Mutating a minibinder against a Bacteroidales thioesterase-like protein

Target, a fluoroacetyl-CoA-specific thioesterase-like domain-containing protein from Bacteroidales (possibly one domain of it): MEELKIGMKNRSEMTVTDETTAIRYDSGALPVFSTPAMLALMEGASWHLVKNVSGQDTVGTLVNIEHLRACKVGTKVWAEAELTAIEGRKLSFNVTACDDKGVIGKGYHERFIVDPERFMGKL

Starting binder, 69 residues: SRSLMKVIYEELADDLVEAARESGNPEFQRLAEEFREAVREGGEENYDEWFRMANELLRMEERERRRRQ

Structure prediction before any mutation:
Amino acid sequence: MEELKIGMKNRSEMTVTDETTAIRYDSGALPVFSTPAMLALMEGASWHLVKNVSGQDTVGTLVNIEHLRACKVGTKVWAEAELTAIEGRKLSFNVTACDDKGVIGKGYHERFIVDPERFMGKL
Amino acid sequence: SRSLMKVIYEELADDLVEAARESGNPEFQRLAEEFREAVREGGEENYDEWFRMANELLRMEERERRRRQ
Repeated sequence: MEELKIGMKNRSEMTVTDETTAIRYDSGALPVFSTPAMLALMEGASWHLVKNVSGQDTVGTLVNIEHLRACKVGTKVWAEAELTAIEGRKLSFNVTACDDKGVIGKGYHERFIVDPERFMGKL
Repeated sequence: SRSLMKVIYEELADDLVEAARESGNPEFQRLAEEFREAVREGGEENYDEWFRMANELLRMEERERRRRQ
């Protein structure tokens, strides 16, 4: 396992399905890639970056994102997370989601490094 | 139920108190205990203060670790 460094990146990919539409998530009435599912893809890219590099677990604490373009079922999409700040156990990320035509969403995300067993035990 | 930030900082405070105890540094020990008490007693209005205290203590922990190497 290695030390986290600002500038590290990770990417997560998926295909939009009936399971990831706004209708399924109850986040809208249209059969398009849902904002919650896009956020989940962005968070996935972020936490896997940390887990793969340092082995540390994290919890998400802030999301501030824009959903810029709609995608139909069947669209291939991906999200990229870039680690932009490390402040103690607080980690900051730029997150971008794309399809083959360009950016579909972007924003900012924060996570905190935790010990998962002890975190769960304090709930 | 407790807020997410309070749970996060309670875990960190426990870790820092343990690290300070292991270091043997009395100032680190005193400040770590002060931080843990502040988190236990505080709430949302204290998050910025907790952030500052935690980061200072994490820097102290790092210095203590490097001294042992």

The target site combines a largely nonpolar patch (V59, T61, F112, V114, F119, L123) with basic residues (R89, K90, R118, K122) and the acids E87 and D115. The binder lays helix 1 across the patch, while helix 3 meets the target stretch from E87 to K90. All structures and outcomes here are computed, not measured. Each candidate is made from the baseline, the best design so far, and compared with it.

1. Q: Is E11F/F51Y worth pursuing for binding? A: Not for binding, which is predicted to stay about the same. In helix 1, F11 still lies against target V114 and R118 but loses the glutamate's hydrogen bonds to the backbone of target D115 and F119. In helix 3, Y51 trades packing on target E87 and K90 for a hydrogen bond to E87. Gains and losses may cancel, and neither mutation is kept.

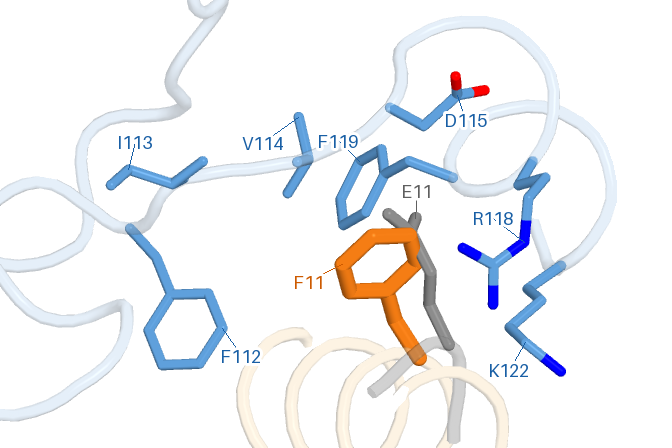
E11F beside target V114, D115, R118 and F119, with the old side chain gray, the new one orange and target residues blue. Each close-up shows one of several predicted models, with close polar atoms joined by dashes; only those that persist from model to model count as bonds in the text.

2. Q: Is R2K/E11Q likely to gain or lose affinity? A: It is predicted to gain a great deal. Q11 keeps the hydrogen bond to the target D115 backbone and packs against V114, R118 and F119; a neutral amide probably suits the acidic D115 better than a carboxylate does. In the binder's opening loop, K2 only grazes target K122, whose backbone R2 bonded. Binder D15 loses its salt bridges to target R89 and R118, while binder E18 now pairs with R118 and binder D14 rests against it. Both mutations enter the baseline.

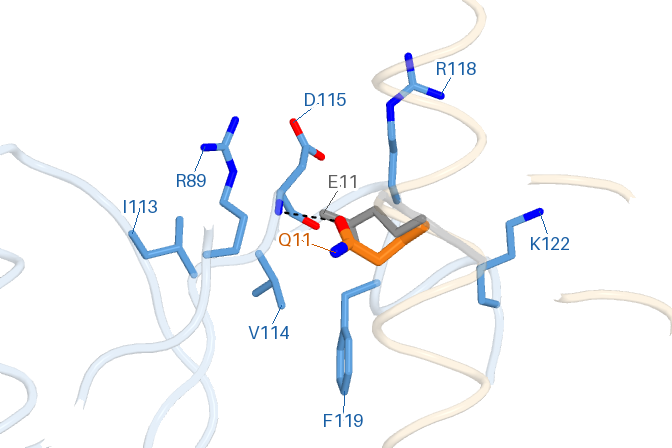
E11Q among target V114, D115, R118 and F119.

3. Q: How would you characterise the impact of Y9F/W50F on the bound state? A: The modelled bound state is stabilised. Y9 in helix 1 only brushes target F112, and F9 has no lasting target contact; nor does either residue at position 50 in helix 3. Binder F51, however, gains packing against target F112, so the benefit may come indirectly from how the helices settle together. Both mutations are carried forward.

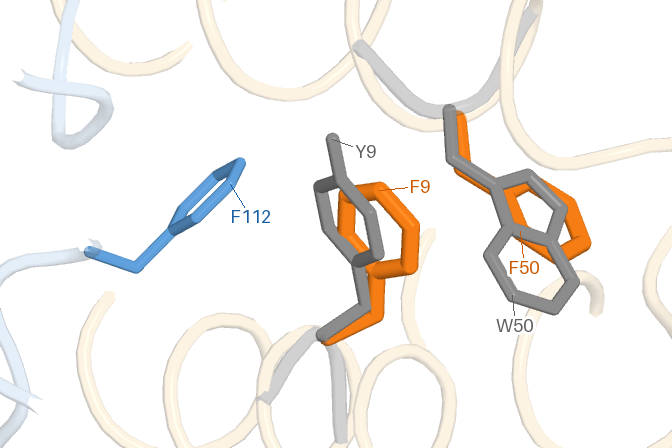
Y9F and W50F, shown with target F112.

4. Q: How would Q11E/F51L change the binder's engagement with the target? A: It greatly weakens predicted engagement. E11 retains the backbone hydrogen bond but puts a negative charge near target D115. L51 touches target K90 and F112, yet misses E87, which the ring reaches. Binder D14 stops packing on target R118, and a hydrogen bond that binder K2 makes to the target K122 backbone in the current baseline disappears. The baseline stands.

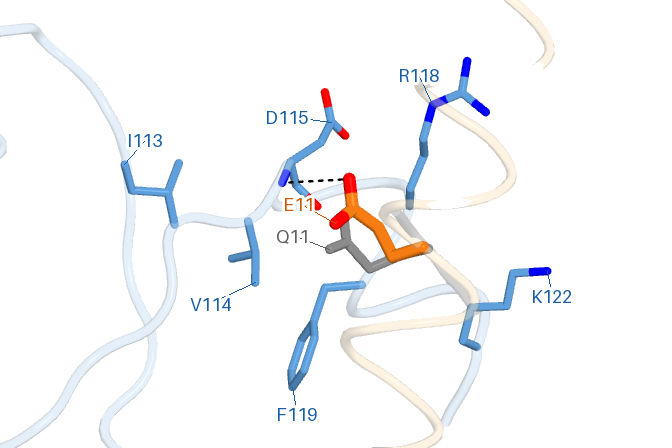
Q11E near target D115, R118 and F119.

5. Q: Before V7L/F51L goes on an order sheet, does it help or hurt binding? A: Predicted binding suffers badly. V7 in helix 1 nestles against target F119, K122 and L123; leucine, though larger, loses L123. L51 holds only target K90, and binder I8 comes away from target F119. Shape seems to matter here beyond being nonpolar. Neither mutation is kept.

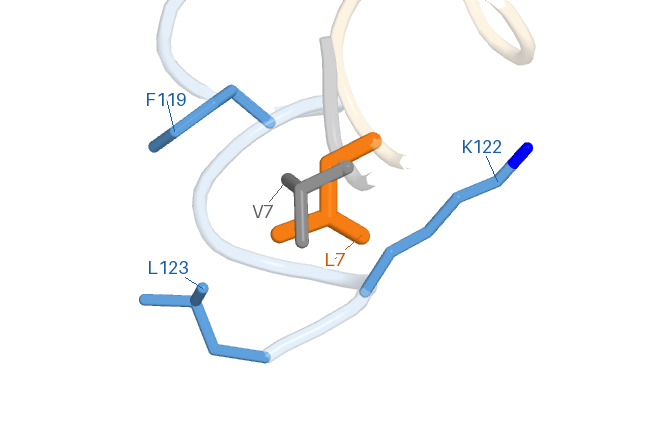
V7L beside target F119, K122 and L123.

6. Q: How does E10W/Q11Y look for binding? A: Poor; computed binding deteriorates sharply. W10 in helix 1 rests on target K122 just as E10 does, finding no new partner. Y11 gives up the hydrogen bond to the target D115 backbone and the contact with F119, and binder E18 loses its salt bridge to target R118. A ring apparently cannot do the amide's job. The baseline is unchanged.

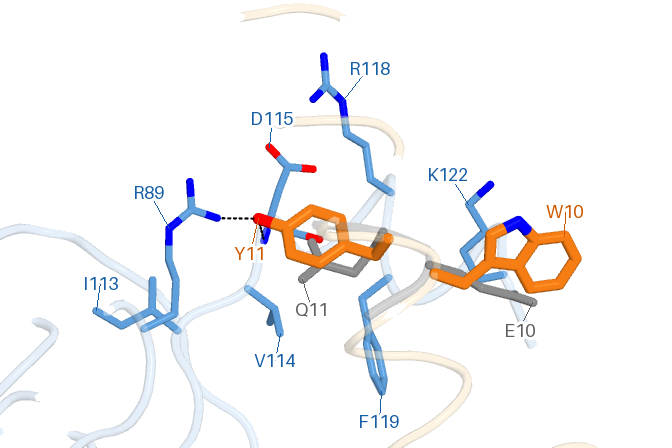
Q11Y and E10W with target D115, R118, F119 and K122.

7. Q: Is I8F/E10D worth pursuing for binding? A: No, it is predicted to bind far worse. In the baseline, I8 in helix 1 fits among target V59, F112 and F119, and E10 lies along target K122. The candidate cannot be placed reliably on the target, so its contacts are unknown. Crowding by the rigid ring is plausible, but the shorter acid may also contribute. Both are dropped.

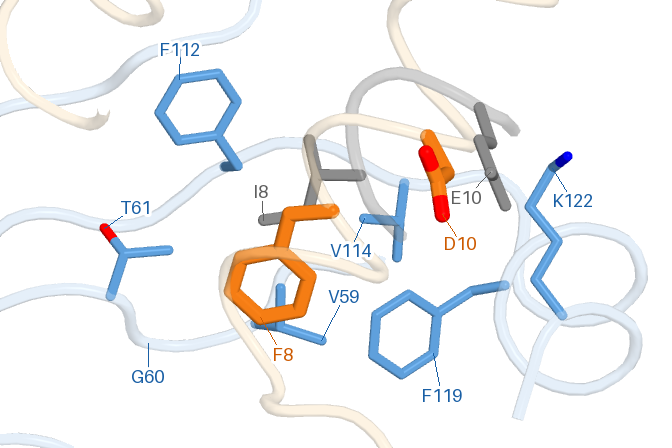
I8F and E10D with target V59, F112, F119 and K122.

8. Q: Is Q11E alone likely to gain or lose affinity? A: A large loss is predicted. Glutamate still bonds to the target D115 backbone, but sits near that residue's like charge and loses target V114, while binder D14 slips off target R118. Because the two side chains are almost the same shape, charge is the likely cause. This isolated reversal suggests that E11Q supplies much of the gain in candidate 2. Q11 stays.

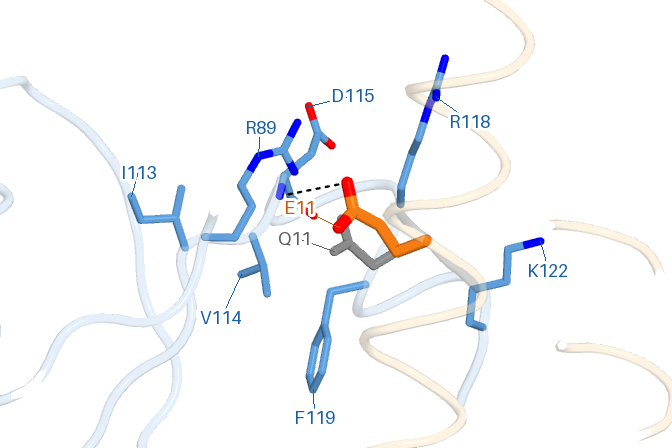
Q11E among target V114, D115, R118 and F119.

9. Q: What is the impact of V7I/F51M on the bound state? A: The modelled bound state is strongly destabilised. Like leucine, I7 loses target L123, and binder I8 again parts from target F119. The flexible M51 keeps target K90 and F112 but not E87. A new salt bridge from binder E10 to target K122 does not compensate. Extra bulk at position 7 may nudge helix 1 out of place. Neither mutation is kept.

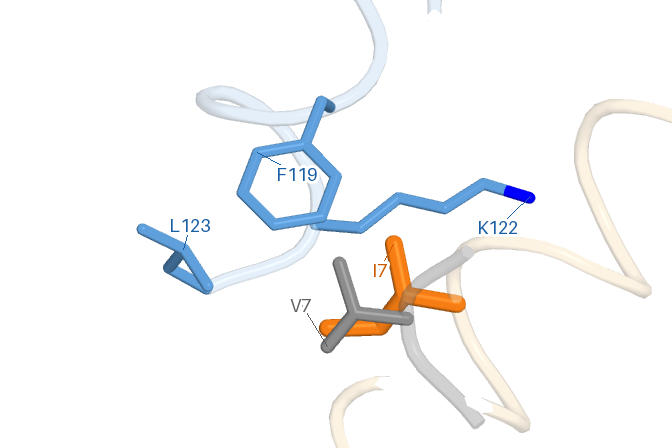
V7I next to target F119, K122 and L123.

10. Q: How would A54S change the binder's engagement with the target? A: It strengthens predicted engagement. Neither alanine nor serine at this helix 3 position makes a persistent target contact, so the contacts do not explain the gain. The added hydroxyl might act within the binder itself. A54S joins the baseline.

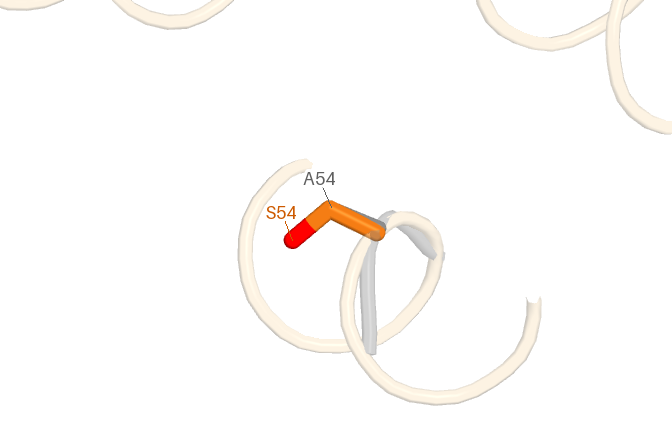
A54S, with no target residue close enough to be drawn.

11. Q: Before V7F/E18W is ordered, what should we expect for binding? A: Binding is expected to suffer greatly. In helix 1, large rings replace both the valine that fits against target F119, K122 and L123 and the glutamate that pairs with target R118. No dependable bound arrangement emerges, so crowding and the loss of the charge pair are only possible explanations. The baseline holds.

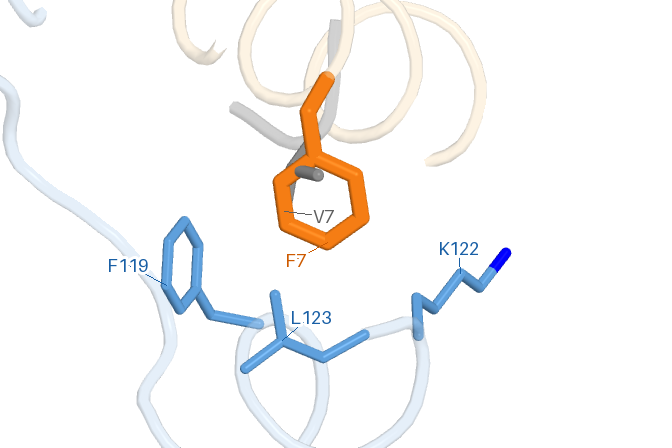
V7F with target F119, K122 and L123.

12. Q: How does D14L/E18I look for binding? A: Poor, with a steep drop in predicted binding. L14 in helix 1 still leans on target R118 but cannot form the aspartate's salt bridge to target K122. I18 hardly reaches R118, the glutamate's salt-bridge partner. Binder R36 also ends up near the like charge of target K122. This basic edge appears to need acidic partners, and both acids stay.

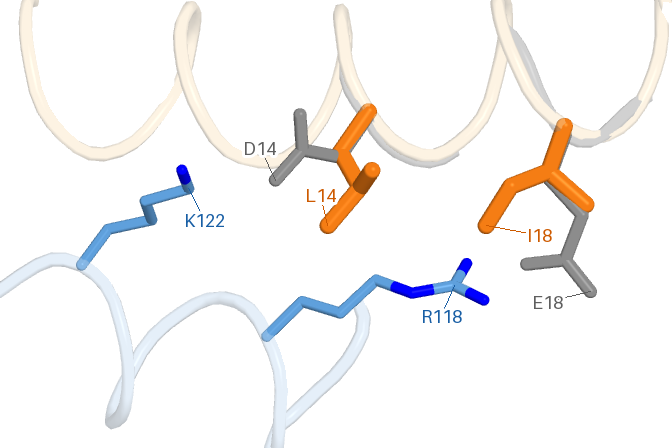
D14L and E18I facing target R118 and K122.

13. Q: Is L4N worth pursuing for binding? A: No, it binds far worse in the prediction. L4, near the start of helix 1, packs against target T61 and F119, whereas asparagine only skims target G60 and F119. A smaller, polar side chain probably leaves this end of the nonpolar patch poorly covered. L4 is retained.

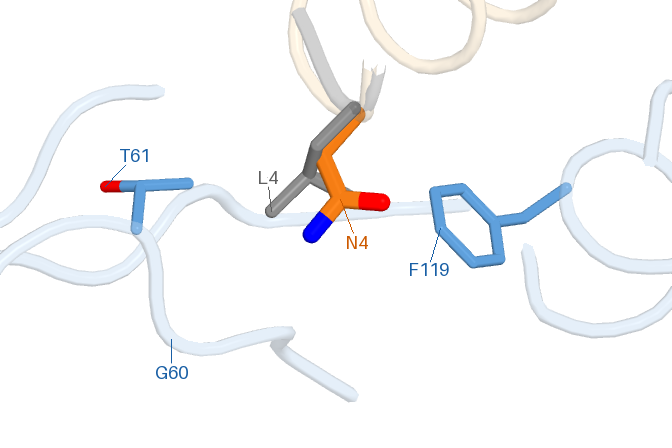
L4N beside target G60, T61 and F119.

14. Q: Is F51L/N55H likely to gain or lose affinity? A: It is predicted to lose a great deal. L51 again misses target E87. Further along helix 3, N55 has only glancing contact with target E87, G88 and R89, and H55 with G88 alone. Helix 1 loses contacts too, including binder Q11 with target V114. F51L is a recurring suspect, though it is not isolated here. Neither mutation is kept.

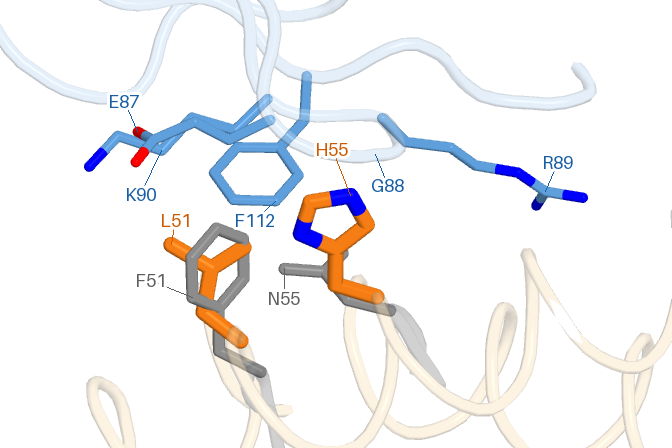
F51L and N55H with target E87, G88, R89, K90 and F112.

15. Q: How would you characterise the impact of D14T/F51E on the bound state? A: The computed bound state is much less stable. T14 reduces the salt bridge with target K122 to a hydrogen bond. E51 gains a salt bridge to target K90, but loses F112 and approaches the like charge of target E87. The new pairing probably cannot repay these costs. The baseline stands.

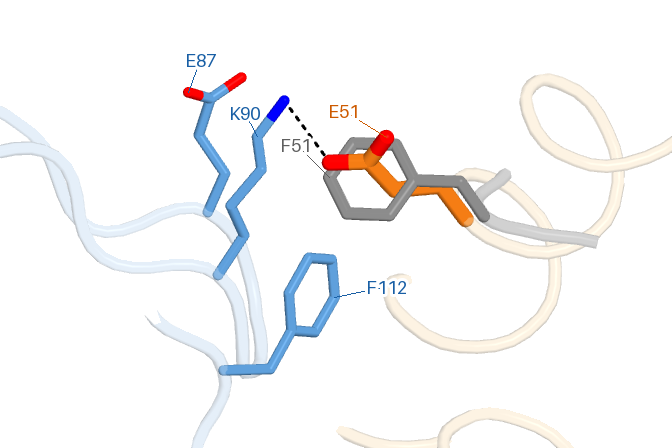
F51E among target E87, K90 and F112.

16. Q: How would I8M/D15S change the binder's engagement with the target? A: It weakens predicted engagement sharply. M8 keeps the isoleucine's partners and adds target T61 and V114. S15 in helix 1 forms a hydrogen bond to target R118, which D15 scarcely reaches. These contacts do not explain the loss; methionine's flexibility or the removal of an acid near a basic surface might. Both mutations are dropped.

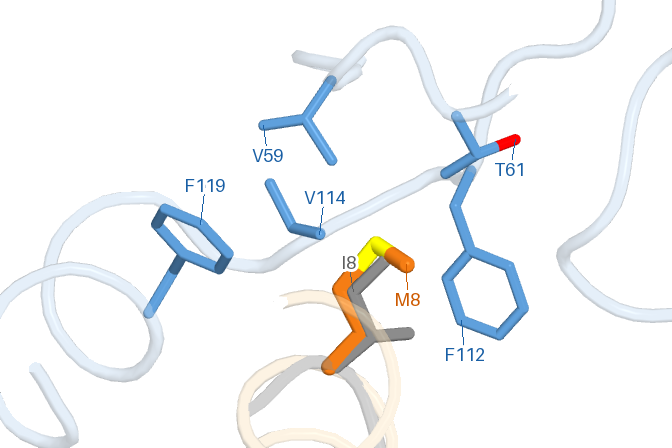
I8M among target V59, T61, F112, V114 and F119.

17. Q: Before I8V/E18A goes on an order sheet, does it help or hurt binding? A: Predicted binding suffers heavily. V8, one carbon smaller than isoleucine, no longer reaches target V59. A18 forfeits the salt bridge to target R118, and binder D14 loses its hold on that arginine too. Either mutation could be responsible, and neither is kept.

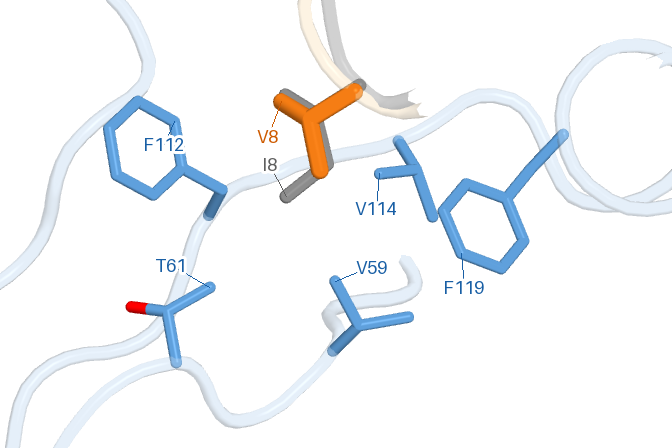
I8V with target V59, F112 and F119.

The best design overall is candidate 10, which carries R2K/Y9F/E11Q/W50F/A54S. Its interface is modelled with confidence, and it is predicted to bind far better than the start.

Final binder: SKSLMKVIFEQLADDLVEAARESGNPEFQRLAEEFREAVREGGEENYDEFFRMSNELLRMEERERRRRQ

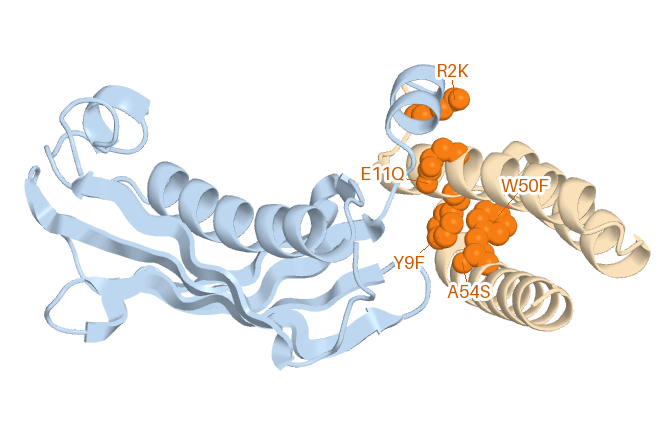
The final complex, with the target pale blue, the binder pale orange and the side chains that differ from the start as orange spheres.

Against this target, the predictions favor closely fitting aliphatic side chains on binder helix 1: L4 on target T61 and F119, V7 reaching target L123, and I8 among target V59, F112 and F119. At binder position 11 they favor neutral glutamine, which bonds to the target D115 backbone without a like charge. Acids at binder positions 14 and 18 pair with target K122 and R118, respectively. On helix 3, F51 spans target E87, K90 and F112, and L58 rests on target G88 and R89. Binder F9 and F50 as a pair, and S54 alone, help without steady target contact.

The clearest things the predictions disfavor are asparagine at binder position 4 and glutamate at 11, each tested alone. With less certainty, because the mutations come in pairs, they also argue against enlarging V7, reshaping I8, replacing Q11 with a ring, removing the acids at 14 and 18, or giving up the aromatic ring at 51.